Student: What is the target, and where does the binder sit on it?

Tutor: It is a bacterial protein, the addiction module antitoxin RelB, or possibly one domain of it. The binder is a nanobody, and its site spans helices and neighbouring strands that mix hydrophobic and positively charged side chains. All structures and binding outcomes here are computed, so experiments might tell a different story.

Student: The target sequence is: MEVRYSIALHPSVHKEDLPKLDKMWRRKIRDSVRSKLTTAPELFGVPLRQTLGGLRKLRVGDYRVIYQIEKKVVQILIISHRSVVYKDILKRIH

The starting nanobody is: QVQLVESGGGLVQVGGSLRLSCVVSGSTFRFADLGWYRQAPGKRREMVADIDGDSDTKYAGSVKGRFTISRDNAKKTSYLQMNNVKPEDTGVYYCRLDSYNEYWGQGTQVTVSS

In silico complex, binder last:
Amino acid sequence: MEVRYSIALHPSVHKEDLPKLDKMWRRKIRDSVRSKLTTAPELFGVPLRQTLGGLRKLRVGDYRVIYQIEKKVVQILIISHRSVVYKDILKRIH
Amino acid sequence: QVQLVESGGGLVQVGGSLRLSCVVSGSTFRFADLGWYRQAPGKRREMVADIDGDSDTKYAGSVKGRFTISRDNAKKTSYLQMNNVKPEDTGVYYCRLDSYNEYWGQGTQVTVSS
Repeated sequence: MEVRYSIALHPSVHKEDLPKLDKMWRRKIRDSVRSKLTTAPELFGVPLRQTLGGLRKLRVGDYRVIYQIEKKVVQILIISHRSVVYKDILKRIH
Repeated sequence: QVQLVESGGGLVQVGGSLRLSCVVSGSTFRFADLGWYRQAPGKRREMVADIDGDSDTKYAGSVKGRFTISRDNAKKTSYLQMNNVKPEDTGVYYCRLDSYNEYWGQGTQVTVSS
């Protein structure tokens, strides 16, 4: 697939989320984001609803990548385990 | 916007040393893979050295023991130390940043003279 989008990270993804992951999961999530979200972020992620309307979710194993699309940029807001991701995103974007 | 600005290229005598630098701006650097590639006239661009976010390195067989890649995460800079250079090291050297997207520098010429 053709690359159409650039990826941008919320500062807390870089400072908090990525350091908590082991190297294998950082790579798996990177590969999934690269293949799916640089090409067709509107197809591969599912939209979120209610208070998280306008955001989308990509599943990578037990991890979730929450993002939004702004023109040609995919803004990654959080990368977190499925068990805590909804609580943590509400704190991050408020 | 992401920028990769290369420096340190030039003319070097056979057996000499040269250090290339690549300063990155506009992208997260800490967990990206960084690389140096080269292209000689009439040849394909080839990997020279790679260093990942955990500082694990890989080298082309033709440069092992002579070239060293390193990174300074605080300065967002990749280095290629070229020692004991040979005529076959002549070419354009490109810095690569590989993260969620791929970025390349403009290239810097290295010419090894006898």

Numbering runs sequentially along each chain, without an antibody scheme, and each round mutates the working design, the best so far. What does F31→A, in CDR1, do to the predicted strength of the complex?

Tutor: It weakens it greatly. The binder's F31 rests against target L18, P19 and R26, whereas alanine makes no steady contact. Binder T28 also loses target L9. A methyl group is probably too small to cover this patch.

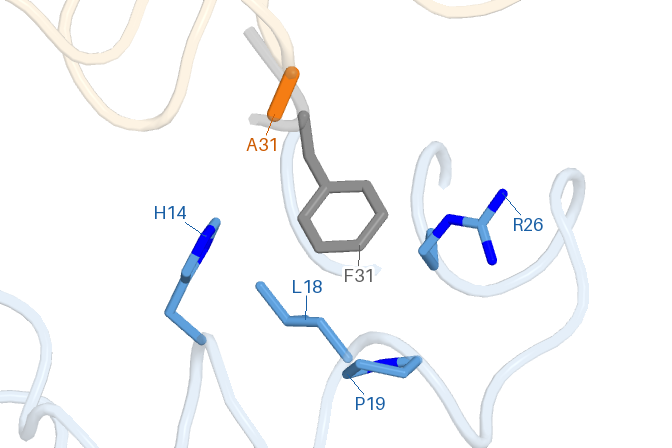
F31→A beside target H14, L18, P19 and R26, with the old side chain gray, the new one orange and target residues blue. In every panel, a dashed line is a polar contact in that particular model; only those that persist from model to model count as bonds in the text.

Student: Is predicted binding stronger or weaker with D54→E, in CDR2?

Tutor: Neither, it is about equal. The aspartate forms salt bridges with target K23 and R26. The longer glutamate keeps the R26 bridge and lies against K23, so either acid seems to fit. We keep D54.

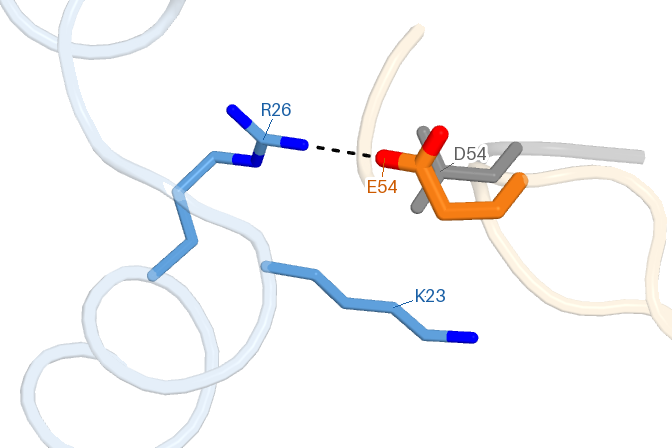
D54→E with target K23 and R26.

Student: Does F31→M give better predicted affinity than the working design has?

Tutor: No, poorer. Methionine touches target H14 and R26 but gives up the ring's contacts with L18 and P19. It is hydrophobic, yet a thin, flexible chain seems a poor substitute for a flat ring.

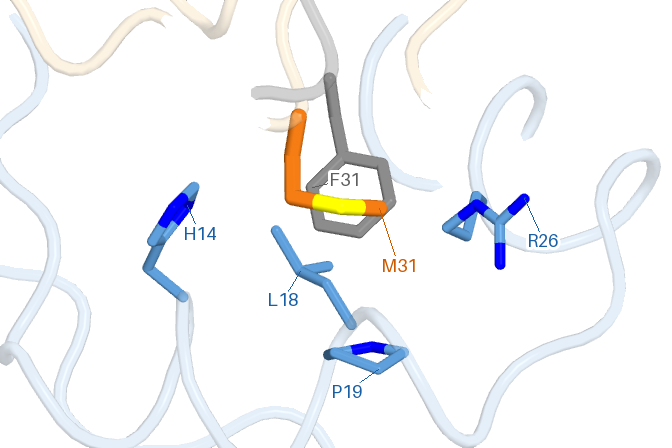
F31→M among target H14, L18, P19 and R26.

Student: Is D33→N, in CDR1, likely to strengthen binding?

Tutor: No, it is predicted to be neutral. The aspartate's salt bridge with target R30 gives way to a glancing contact. That bridge may add little, perhaps because water competes for both charges. D33 stays.

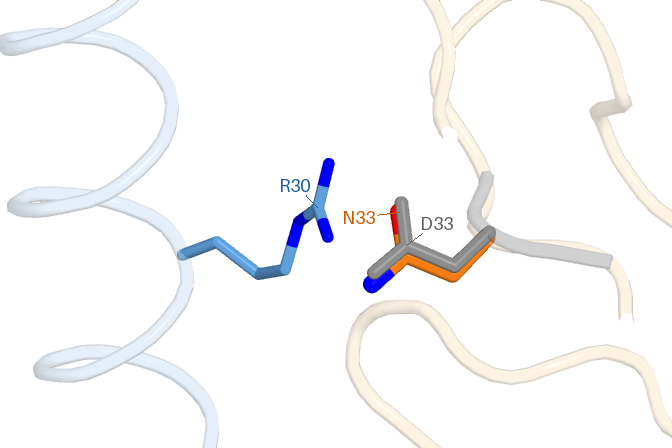
D33→N next to target R30.

Student: If we swap in T28→P, also in CDR1, does the modelled binder hold on any differently?

Tutor: Not really. Proline leans on target L9 just as threonine does, which suggests this contact has no need of a hydroxyl. We keep the threonine.

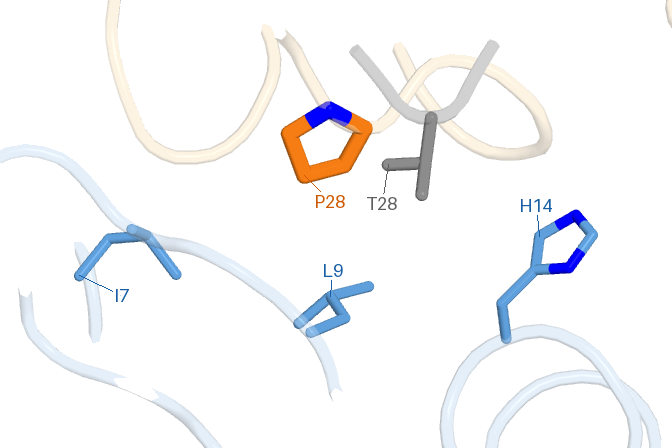
T28→P near target I7, L9 and H14.

Student: Is Y100→V, in CDR3, expected to outperform the working design?

Tutor: No, it is expected to bind far worse. The tyrosine nestles among target I7, L9, R30 and V33, a pocket of hydrophobic side chains and an arginine's stem. With valine there is no reliable placement of the binder. It is probably too short to fill that space.

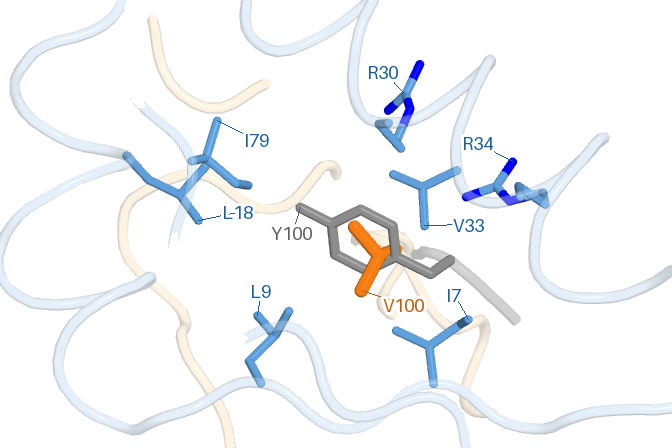
Y100→V with target I7, L9, L18, R30, V33, R34 and I79.

Student: What does Y100→N do to the predicted strength of the complex?

Tutor: It weakens it severely, and the binding arrangement is again uncertain. A small polar amide would be a poor partner for target I7, L9 and V33, which the ring covers.

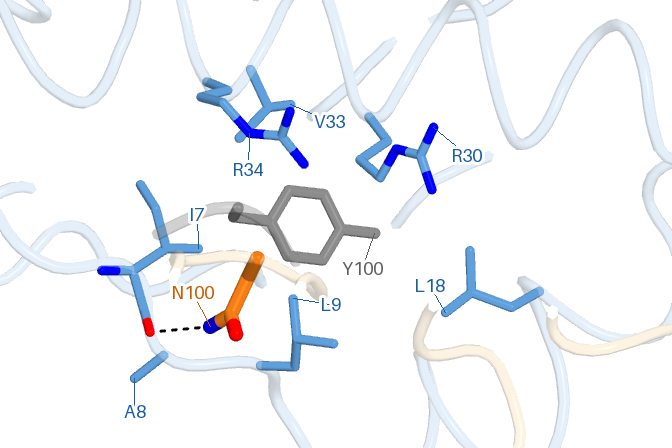
Y100→N with target I7, L9, L18, R30, V33 and R34.

Student: Stronger or weaker in the predictions for Y100→A?

Tutor: Much weaker, with no dependable pose from which to read contacts. Removing the ring presumably leaves the pocket empty, suggesting that this residue anchors the binder.

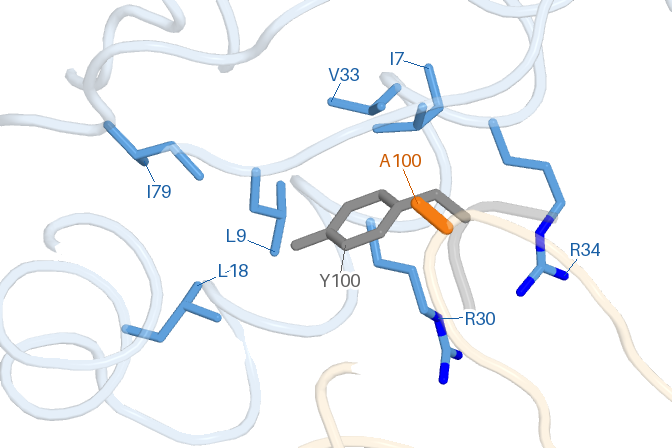
Y100→A with target I7, L9, L18, R30, V33 and I79.

Student: Does L34→I + D98→W, in CDR1 and CDR3, improve predicted affinity?

Tutor: Yes, and this becomes the working design. Binder residue 34 has no steady target contact in either form. At 98, a salt bridge with target R34 is replaced by tryptophan lying against that arginine, a common pairing for aromatic rings. Binder F31 also gains target H14 and binder Y100 gains a backbone hydrogen bond to target R34, while binder T28 loses target L9. The tryptophan is a plausible cause, but the two mutations arrive together, so neither can take the credit.

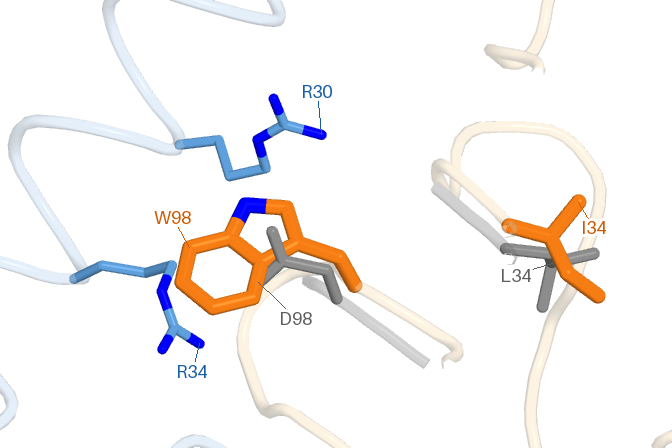
L34→I + D98→W, shown with target R30 and R34.

Student: Is Y100→L likely to strengthen binding in this new background?

Tutor: No, it is predicted to weaken it sharply, and no trustworthy pose emerges. Leucine is sizeable and hydrophobic, so those qualities alone seem insufficient. The pocket between target I7, L9, R30 and V33 appears to need a ring's reach and flatness.

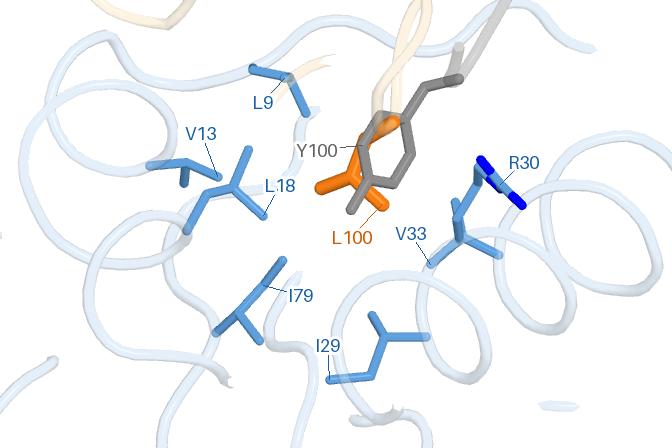
Y100→L with target L9, L18, I29, R30 and V33.

Student: With F31→Y + Y100→F, does the modelled grip change?

Tutor: Not appreciably. Tyrosine at 31 keeps target H14, L18, P19 and R26. Phenylalanine at 100 keeps the pocket contacts and the backbone hydrogen bond, and also reaches target L18. The rings seem to matter more than their hydroxyls, though the two effects could offset each other. Neither is adopted.

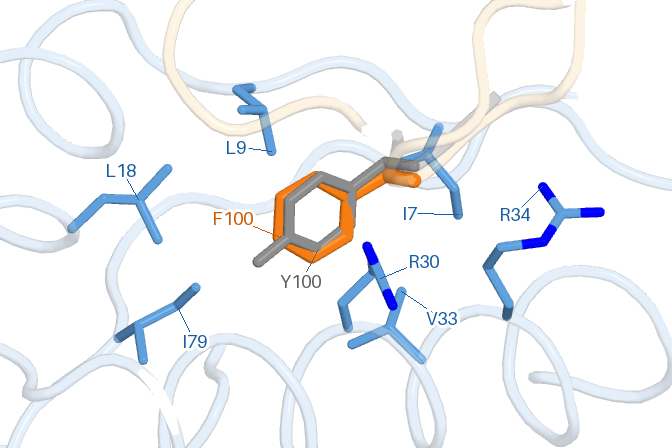
The Y100→F mutation with target I7, L9, L18, R30, V33 and R34.

Student: Is F31→M + Y100→D predicted to beat the working design?

Tutor: No, it falls far behind, and its pose is too uncertain to assign contacts. Both rings are gone, and aspartate would bring a charge into a largely hydrophobic pocket. Methionine at 31 is unfavorable alone in the starting design, so we cannot blame only the aspartate.

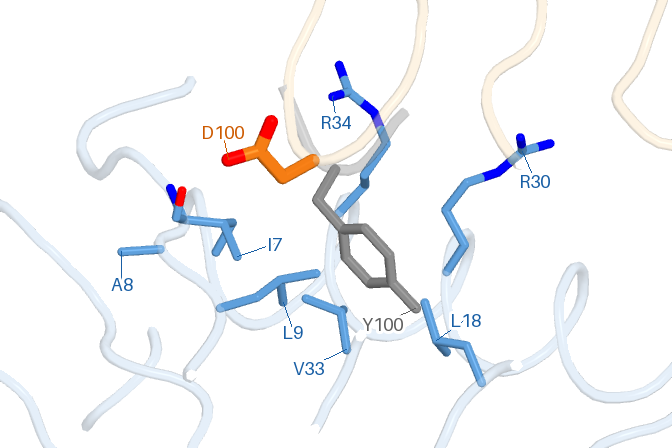
Y100→D laid onto the earlier design's pose, with target I7, L9, L18, R30, V33 and R34.

Student: What does D56→T + S99→T, in CDR2 and CDR3, do to the predicted strength of the complex?

Tutor: It weakens it. At 56, the salt bridge with target K23 becomes a hydrogen bond. At 99, the backbone hydrogen bond to target R34 is lost, and threonine only grazes R30 and R34. Either the missing charge or the branched side chain in the loop could be responsible.

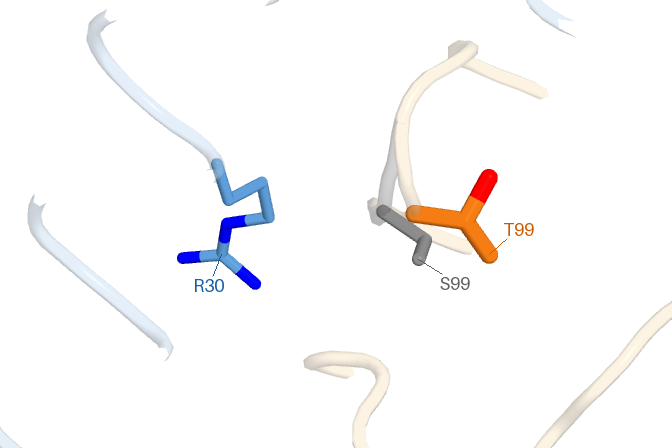
The S99→T mutation near target R30.

Student: Is predicted binding stronger or weaker with W98→Y?

Tutor: Stronger, so Y98 enters the working design. Tryptophan lies against target R34, while tyrosine lies against both R30 and R34 and hydrogen-bonds to R34. A ring with a polar tip probably suits arginines, which offer flat surfaces as well as hydrogen-bond donors.

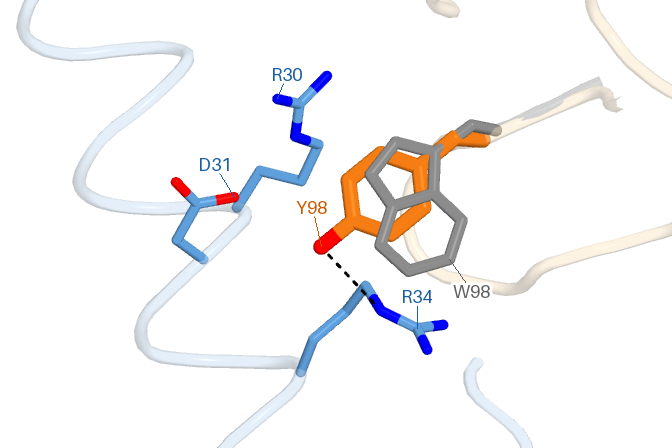
W98→Y with target R30, D31 and R34.

Student: Does S99→H give better predicted affinity?

Tutor: Yes, and we carry it forward. By now the serine only brushes target R30 and R34, and histidine makes similarly faint contacts with L9, H14, L18 and R30. Binder Y98 gains a hydrogen bond to target D31, so the effect may be indirect, through the loop's position. Histidine's own contacts do not explain it.

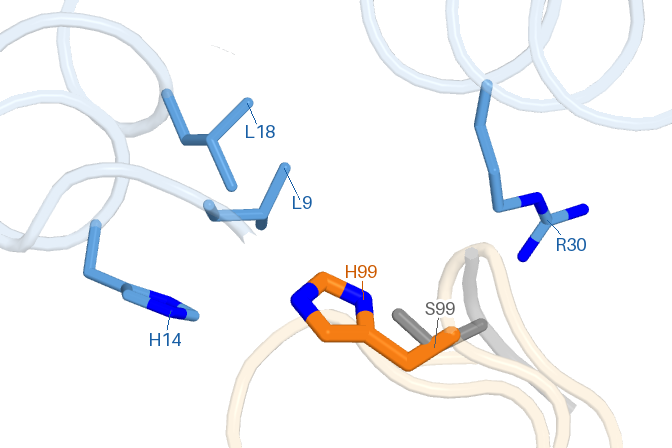
S99→H near target L9, H14, L18 and R30.

Student: Is F31→Y on its own likely to strengthen binding?

Tutor: No, it is predicted to be neutral. Tyrosine keeps target L18 and R26 and trades P19 for H14. Either ring seems to cover the patch adequately, and F31 remains.

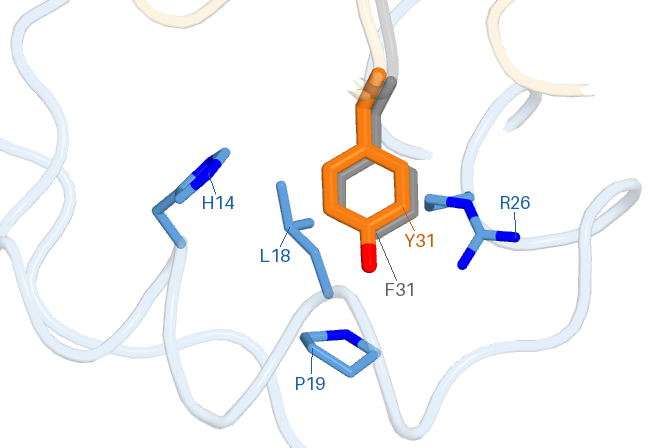
F31→Y among target H14, L18, P19 and R26.

Student: If we swap in Y98→D + E102→D, both in CDR3, does the modelled binder hold on differently?

Tutor: Yes, it loses hold. Aspartate at 98 forms salt bridges with target R30 and R34, but it sits near the like charge of target D31, where tyrosine makes a hydrogen bond. Binder Y100 also loses its backbone hydrogen bond to R34. Residue 102 hardly meets R34 in either form, so the contacts point toward 98 without proving it.

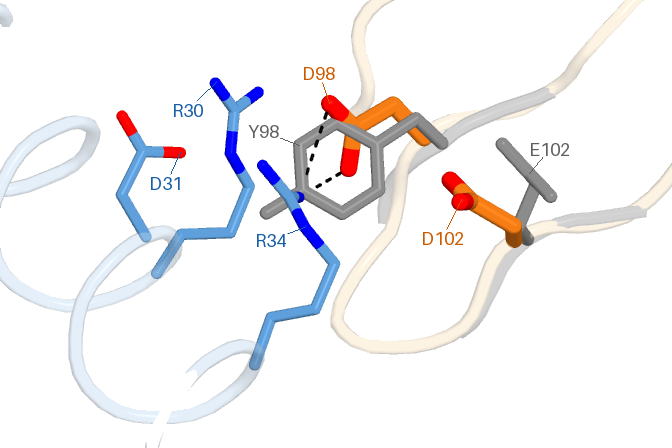
Y98→D + E102→D, shown with target R30, D31 and R34.

Student: Is D52→E, in CDR2, expected to outperform the working design?

Tutor: No, it is expected to bind less well. The aspartate pairs with target K23, but glutamate pairs with target R27 instead, and binder D33 loses its own bridge to R27. The extra length seems to send the charge to a partner that is already taken.

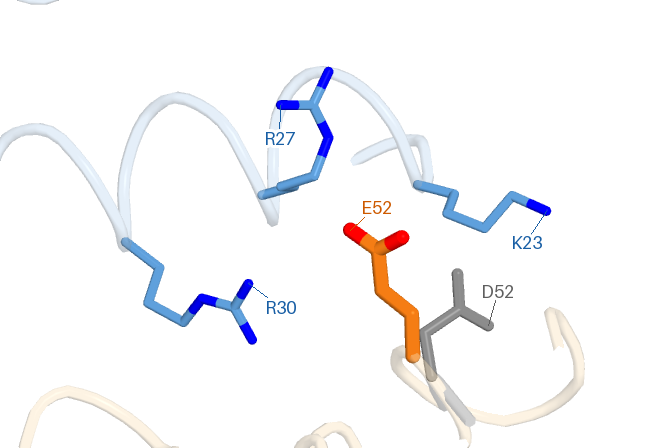
D52→E with target K23, R27 and R30.

Student: What does Y98→D alone do to the predicted strength of the complex?

Tutor: It weakens it greatly. Aspartate again bridges to target R30 and R34 while sitting close to target D31, and binder Y100 again loses its backbone hydrogen bond. Binder R96 also ends up near target R34, another pairing of like charges. The salt bridges apparently cannot make up for these repulsions and the missing ring. The contacts do not settle why the loss is milder alongside E102→D.

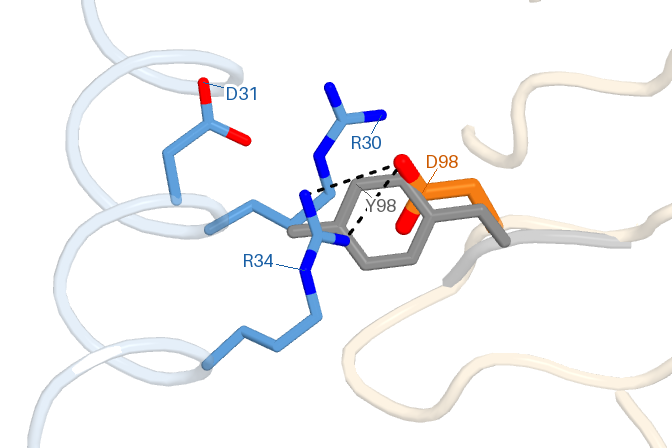
Y98→D with target R30, D31 and R34.

Student: Which design comes out best overall?

Tutor: The one carrying L34→I + D98→Y + S99→H relative to the start. It is predicted to bind far better than the starting nanobody, and its interface is modelled with confidence.

Its sequence is: QVQLVESGGGLVQVGGSLRLSCVVSGSTFRFADIGWYRQAPGKRREMVADIDGDSDTKYAGSVKGRFTISRDNAKKTSYLQMNNVKPEDTGVYYCRLYHYNEYWGQGTQVTVSS

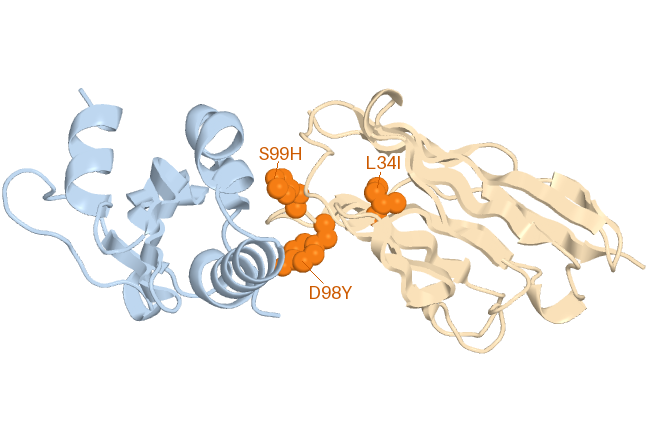
The whole final complex, with the target pale blue, the binder pale orange and the side chains that differ from the start as orange spheres.

Student: So what does this target want from a binder?

Tutor: The predictions favor aromatic rings at binder positions 100, 31 and 98. At 100, tyrosine fills the pocket formed by target I7, L9, R30 and V33, and phenylalanine appears acceptable. At 31, phenylalanine or tyrosine covers the patch around target L18 and R26. At 98, tyrosine does best, lying against target R30 and R34 and hydrogen-bonding to D31.

Around these rings, they favor histidine at binder 99, for unclear reasons, and acidic CDR2 residues facing target K23, with aspartate at 52 and possibly at 56. Binder positions 28, 33 and 54 tolerate the substitutions tried, and the contribution of binder I34 is unresolved.

They disfavor non-aromatic side chains at 31 and 100, a longer acid at 52, and aspartate at 98. Although the site is rich in positive charge, an extra salt bridge can be worth less than a well-placed ring, especially with a target acid close by.